# Substitutions in a minibinder against a putative Bacillota transcriptional regulator

The target is a putative transcriptional regulator from Bacillota, or possibly one domain of it.

Target sequence: MFKISELCKKYNLSRSTLLYYDSIGLLKCRIRSDADYRLYTDEDSSRLERICNFRRAGISLEEIKQLLDFEESSYNTILSQRFNQINQEIQDLRNQQSCIASMLKNNELLRTSELISKGTWNNLMHSSGFDDKSSRKWHVQFEQISPSEHSIFLETLGLSKKEIAEIKQWSKMG

Starting binder: SSSMSSSDRQRRLRRLTRQLEEAMEALARVFRRNKDGPLSEAAFQQVTRLSRRIVRLQRQIRRLLA

Here is the predicted structure of the unmutated complex.
Amino acid sequence: MFKISELCKKYNLSRSTLLYYDSIGLLKCRIRSDADYRLYTDEDSSRLERICNFRRAGISLEEIKQLLDFEESSYNTILSQRFNQINQEIQDLRNQQSCIASMLKNNELLRTSELISKGTWNNLMHSSGFDDKSSRKWHVQFEQISPSEHSIFLETLGLSKKEIAEIKQWSKMG
Amino acid sequence: SSSMSSSDRQRRLRRLTRQLEEAMEALARVFRRNKDGPLSEAAFQQVTRLSRRIVRLQRQIRRLLA
């Protein structure tokens, strides 16, 4: 059994919030102590936990009452609608993020320069999980299959003609 | 045309940069899928196709920056 103050502490809610839940029938207090204090059962505490979980998902108190008091078809409809609403909010935030990125556009030439720079190979291969040993094996195989296509591939990595020649030379040596 | 406006050049640069990022990410996926095995015929064809596209995009971007 819980006093109202104990539930307020447990769920970080005000006393006025729990009294409001009682007044609208969302969480009714059916038991009083000899001193006329409100007493809540373990079932009442579990119901309040569910109310708090749905509130954290942004579901209205009216919808929470429907979810707790009615059958599963209403449950799926309410949760699906909130899920879709959340997806729309995420899209709006993505658009805002894109707008800010456009405003920070002074660095776009720097980003483009990185994509066509000499460092592209290291970034691409390391982010892909290749170490120096794995990439050597790959270069040897590539040079054996087609020296010309290997040169085109190395060019995509932003390597100098000197660096390309070095890689092709040791790729031939096996 | 005789000259491309600053706004038009910037829009084209953004488009090409996006396409380059997409092609490089696709190439990274081919590497991740094949890093532990031999260079298969399928992987070789994917790498050569993406490499040619990346080189072309890089050249187009360099021309816009020149």
């Amino acid at each position: 059994m819980f006093k109202i103050s104990e539930l307020c502490k447990k769920y970080n809610l005000s006393r006025s919030t729990l009294l409001y839940y009682d007044s609208i029938g969302l969480l009714k207090c059916r038991i009083r102590s000899d001193a006329d204090y409100r007493l809540y059962t373990d079932e009442d505490s579990s119901r309040l936990e569910r109310i708090c979980n749905f509130r954290r998902a942004g579901i209205s108190l009216e919808e929470i009452k429907q979810l707790l008091d009615f059958e599963e078809s209403s449950y799926n409809t309410i949760l699906s609608q909130r899920f879709n609403q959340i997806n729309q909010e995420i899209q709006d935030l993505r658009n805002q993020q894109s707008c800010i990125a456009s405003m920070l556009k002074n660095n776009e030439l720097l980003r483009t320069s990185e994509l066509i720079s000499k460092g592209t190979w290291n970034n691409l291969m390391h982010s892909s999980g290749f170490d120096d040993k794995s990439s050597r094996k790959w270069h040897v195989q590539f040079e054996q299959i087609s020296p010309s296509e290997h040169s085109i591939f190395l060019e995509t990595l932003g390597l100098s003609k000197k660096e390309i020649a070095e890689i092709k030379q040791w790729s031939k040596m096996g | 045309s005789s000259s491309m406006s600053s706004s038009d050049r910037q829009r084209r640069l953004r488009r090409l940069t996006r396409q380059l990022e997409e092609a490089m990410e696709a190439l990274a996926r081919v590497f991740r899928r094949n890093k532990d095995g031999p260079l298969s015929e399928a992987a070789f064809q994917q790498v050569t196709r993406l490499s040619r596209r990346i080189v072309r995009l890089q050249r187009q971007i360099r021309r816009l920056l020149a």

All structures and binding outcomes here come from computation, not measurement.

## M24Q+T48S

M24Q+T48S is predicted to strengthen binding over the starting design. In binder helix 1, M24 rests against target L115, whereas the Q24 amide hydrogen-bonds to its backbone. In helix 2, the smaller S48 keeps target E149 but lets go of F142. Either substitution could be responsible. This mutant becomes the template, the best design so far, on which the next is built and judged.

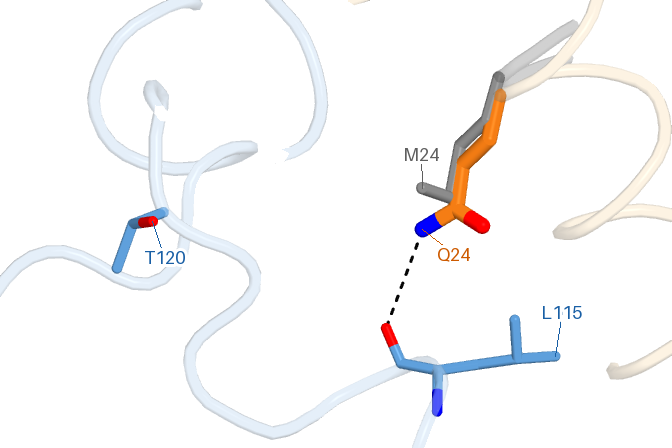
M24Q near target L115 and T120, with the old side chain gray, the new one orange and target residues blue. Here and below, any dashes link polar atoms that lie close in one sampled model; the description keeps to bonds found in a majority of the models.

## Q58Y

Q58Y is expected to hurt. In helix 2, Q58 hydrogen-bonds to the backbone of target T156, while tyrosine only leans on that residue. Binder Q24 also loses its hydrogen bond, and R59 its salt bridge to target E155. The missing polar contacts probably explain the decline, and the template stays.

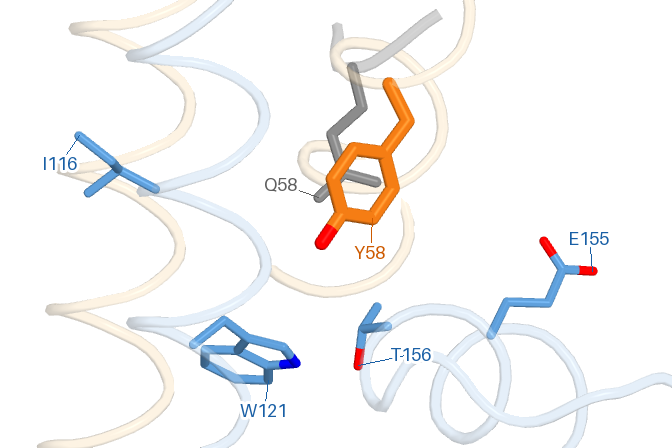
Q58Y with target I116, W121, E155 and T156.

## P38D

Predicted binding is much stronger with P38D. Proline in the binder's loop only grazes target Q141, but aspartate forms a salt bridge with target K137. The backbones of neighboring D36 and G37 gain hydrogen bonds to target S134 and Q141, respectively. Both the charge pair and release from proline's rigidity may contribute. This mutant becomes the template.

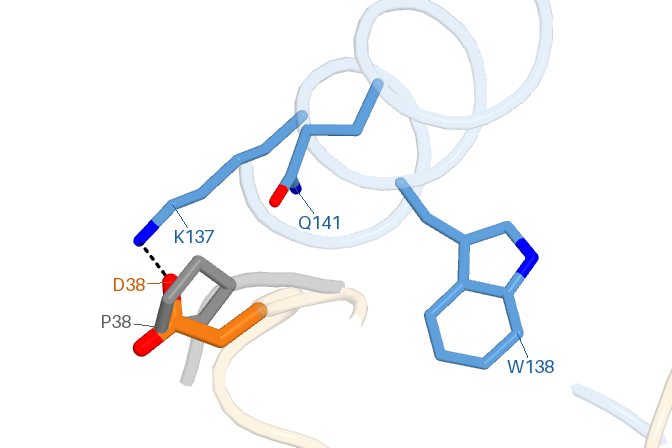
P38D beside target K137, W138 and Q141.

## L39R+L65N

L39R+L65N is predicted to bind far worse. Loop residue L39 nestles among target W138, Q141, F142 and I145, of which arginine keeps only Q141. In helix 2, N65 gives up leucine's contact with target L109, and the binder shifts position. A charge in a largely hydrophobic site is a plausible cause, though the substitutions are not separated. Neither is kept.

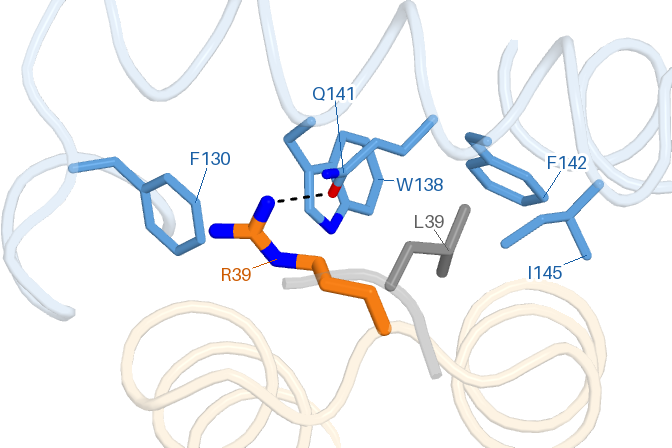
L39R with target W138, Q141, F142 and I145.

## Q24L+R62W

Q24L+R62W is predicted to diminish binding sharply. Both original residues only brush the target in this template. L24 now lies against target L115 and G119, and W62, in helix 2, reaches R94, Q97 and I116, while binder I61 loses I116. The mostly added contacts do not explain the result. The template stands.

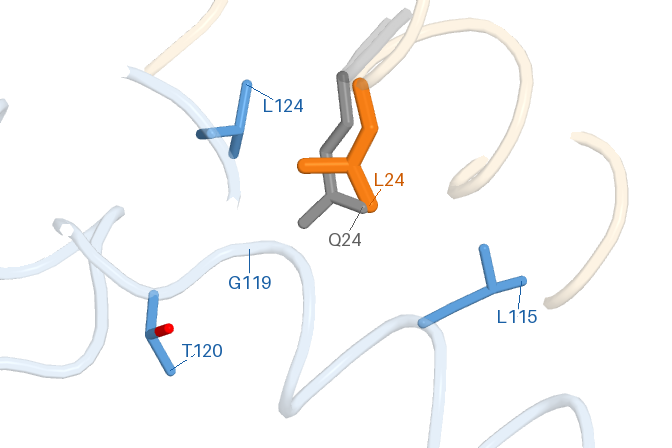
Q24L near target L115, G119, T120 and L124.

## S48K

S48K leaves predicted binding about the same. Like serine, lysine at this helix 2 position touches target E149, with no salt bridge despite the opposite charges. Binder R52 loses contact with target I152. The template keeps S48.

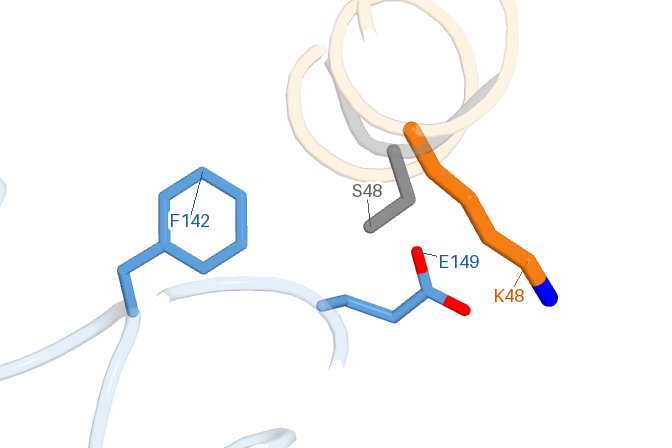
S48K beside target F142 and E149.

## F44W+R59Y

F44W+R59Y is expected to hurt greatly. In the template's helix 2, F44 fits against target F142, I145, S146 and E149, and R59 pairs with E155. The mutant cannot be placed reliably on the target, so its contacts are unknown. An oversized ring, a lost salt bridge or both could be responsible. Both substitutions are dropped.

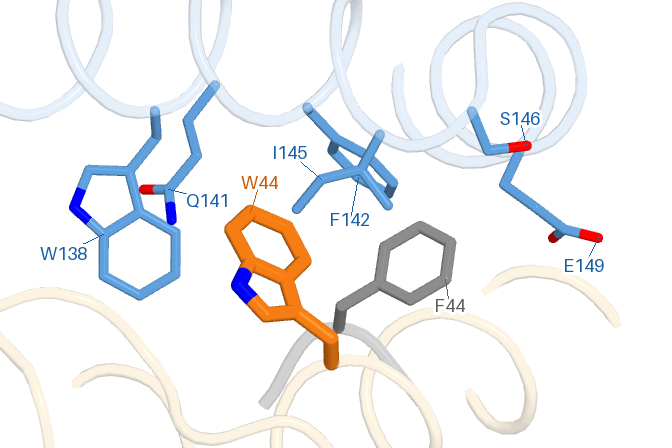
F44W with target F142, I145, S146 and E149.

## K35S

Predicted binding hardly changes with K35S. Both loop residues touch target G129 and F130 and bond to S134 through their backbone, suggesting that lysine's charge is dispensable. Binder D36 loses its bond to S134, while Q10 gains contact with target K105. K35 stays.

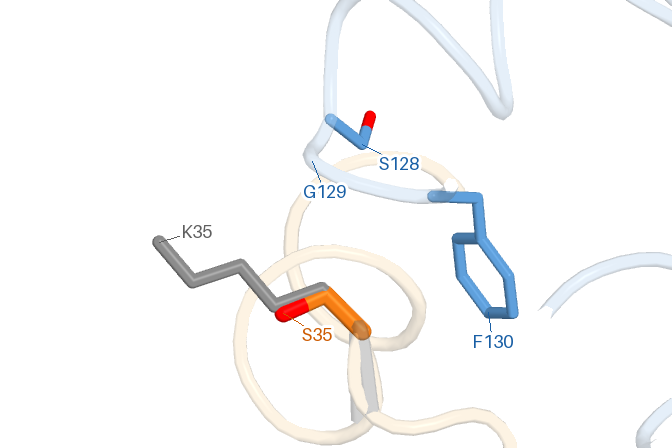
K35S near target S128, G129 and F130.

## L13Q

L13Q is predicted to bind about as well as the template. In helix 1, nonpolar contact with target T112 becomes a hydrogen bond, and binder I61 loses target I116. The bond may only repay the cost of taking the amide out of water. L13 is retained.

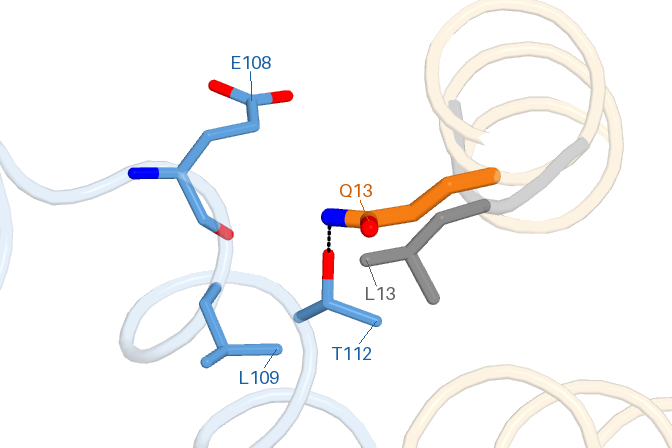
L13Q beside target E108, L109 and T112.

## R32H+G37W

R32H+G37W is predicted to weaken binding. In helix 1, histidine keeps little of arginine's contact with target S128. In the loop, W37 preserves glycine's backbone bond to target Q141 and adds contacts with G129, F130, S134 and W138. However, binder L27 and F31 both lose target L124, so gains in the loop may come at the expense of helix 1 packing. The template is unchanged.

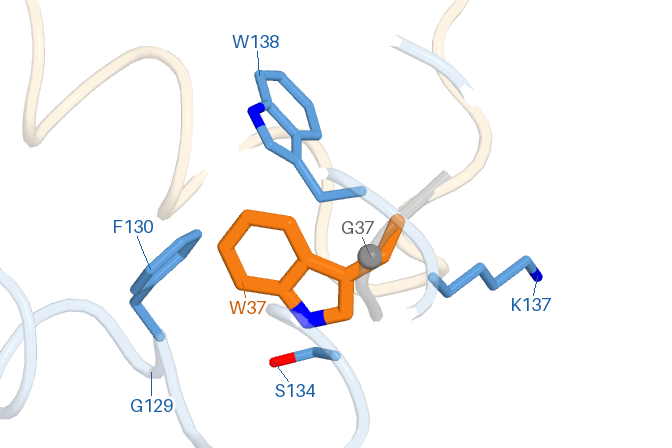
G37W with target G129, F130, S134 and W138.

## D38I+Q58R

D38I+Q58R is predicted to boost binding. I38 gives up the salt bridge to target K137 and only skims W138 and Q141. Where Q58 makes little contact in this template, R58 lies along target I116, W121 and T156 and hydrogen-bonds to the backbones of E155 and T156. Arginine's long stem and hydrogen-donating tip seem suited to this mixed site, although its effect is not isolated. The salt bridge at position 38 appears dispensable here. This mutant becomes the template.

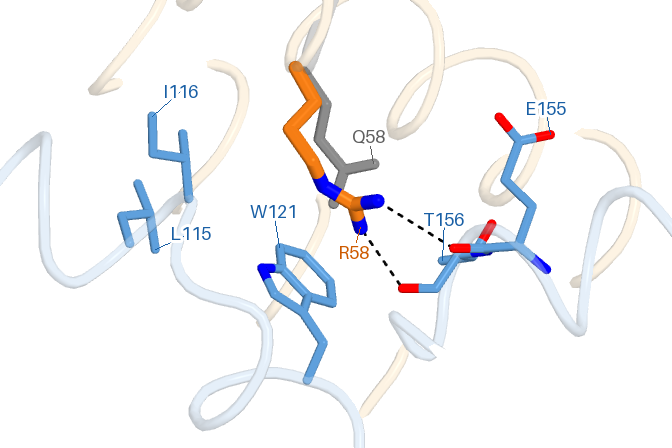
Q58R with target I116, W121, E155 and T156.

## R52F

With R52F, predicted binding is far weaker. Phenylalanine in helix 2 still touches target I152 but cannot replace arginine's salt bridge to E149, which is the likely main cost. More distant contacts also disappear, including binder L20 with target W121. R52 stays.

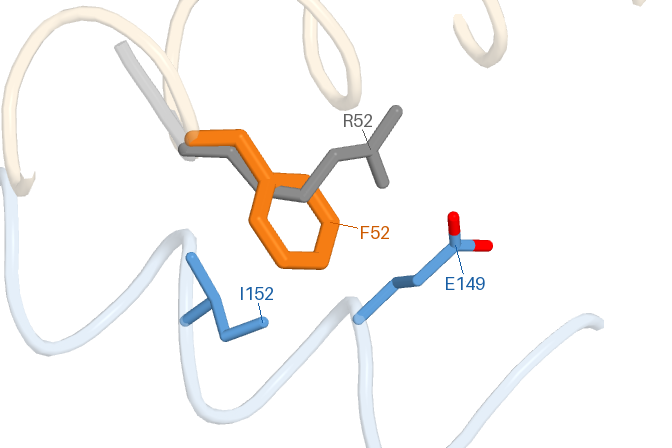
R52F beside target E149 and I152.

## T17S+L65S

T17S+L65S is predicted to bind worse. T17 in helix 1 both touches and hydrogen-bonds to target T112, while L65 lightly brushes L109, T112 and I116. Neither serine holds a lasting contact, and binder Q10 and R14 lose their polar links to target E108. Threonine's methyl group may help seat its hydroxyl, but L65S could also contribute. Neither is carried forward.

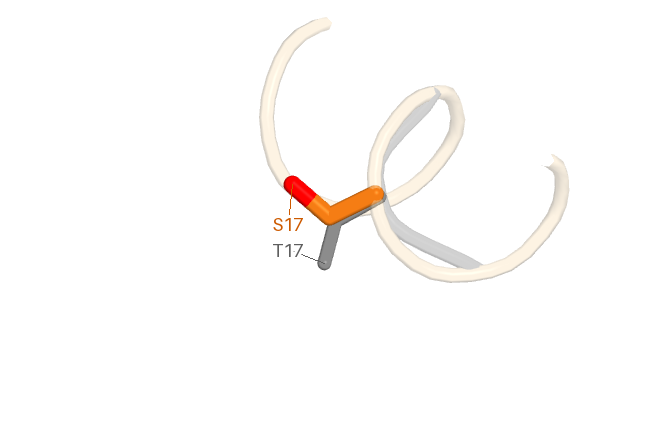
T17S, with the old binder superimposed on the new pose and no target residue near enough to draw.

## K35A

K35A is expected to make little difference. Alanine preserves lysine's contact with target G129 and its backbone bond to S134, although binder D36 loses its own bond to S134. As with serine, this loop position seems to work mainly through its backbone. The template keeps K35.

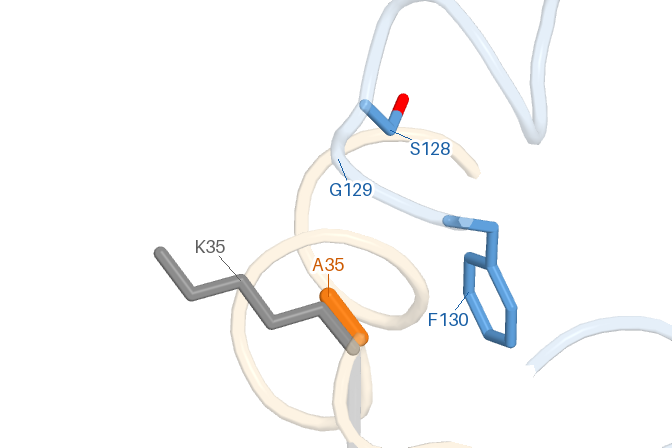
K35A near target S128, G129 and F130.

## N34M+V47F

N34M+V47F is predicted to weaken binding severely. At the end of helix 1, M34 loosens asparagine's contact with target W138. In helix 2, F47 keeps valine's contacts with target W138 and F142 but trades F153 for W121. The binder shifts, and helix 1 loses its polar links to target E108 and T112. The larger ring may wedge the partners apart, though N34M could share the blame. The template stands.

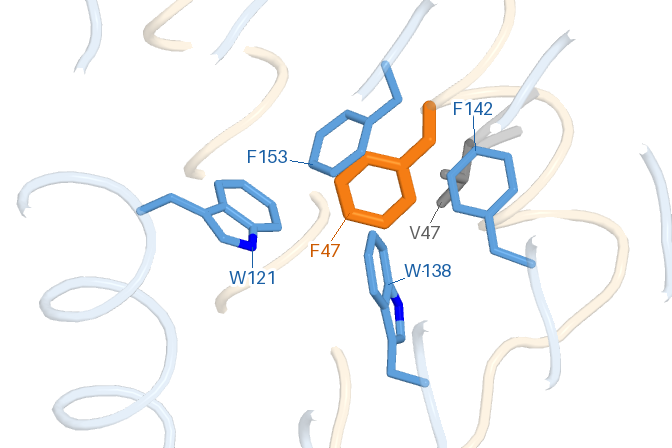
V47F among target W121, W138, F142 and F153.

## Q24I+L39A

Predicted binding is much weaker for Q24I+L39A. I24 touches target W121 and L124, as Q24 does in this template. In the loop, A39 loses leucine's hold on target W138, Q141, F142 and I145. That vacated site is the likelier cause, though position 24 may also matter. Neither substitution is kept.

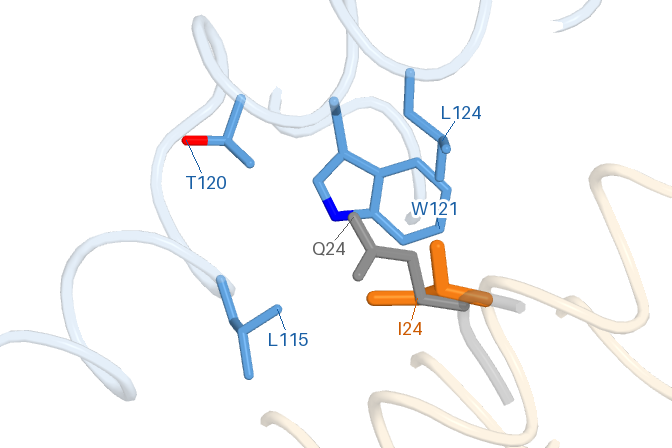
Q24I near target L115, T120, W121 and L124.

## M24Q+P38I+T48S+Q58R

The best design overall carries these substitutions relative to the start. It is predicted to bind far better than the starting binder, with a confidently modelled interface.

Final binder: SSSMSSSDRQRRLRRLTRQLEEAQEALARVFRRNKDGILSEAAFQQVSRLSRRIVRLRRQIRRLLA

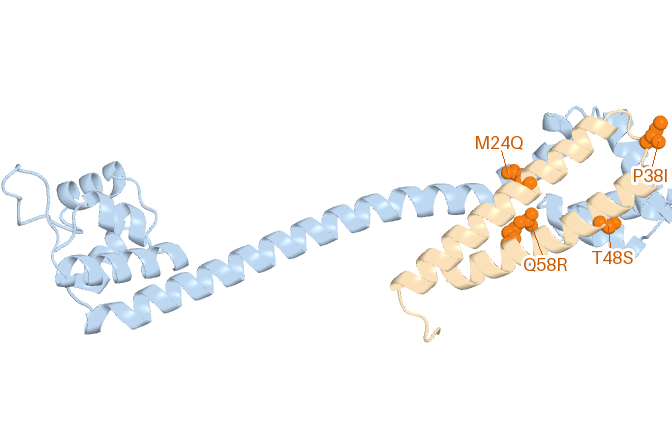
The final complex, with the target pale blue, the binder pale orange and side chains that differ from the start as orange spheres.

## What the predictions favor

The predictions favor closely fitted hydrophobic side chains at binder F31, L39, F44 and V47, covering the target's aromatic patch around W138, F142 and F153. Support comes from contacts alone for F31, and from paired substitutions for the others.

Around this core, they favor matched polar groups: binder R52 for target E149, Q10 and R14 for E108, and T17 for T112. Position 58 appears to suit arginine, which reaches the target backbone, whereas tyrosine fares poorly. Q24 and S48 are favored as a pair. The loop seems best without proline at 38 and with its backbone bonded to target S134 and Q141. Binder positions 13, 35 and 48 tolerate the alternatives tried.

The predictions argue against removing the R52 salt bridge and, less directly, against shrinking or charging L39 or enlarging F44 or V47. Extra contact alone is no guide: every mutant that introduces phenylalanine, tyrosine or tryptophan is predicted to bind worse.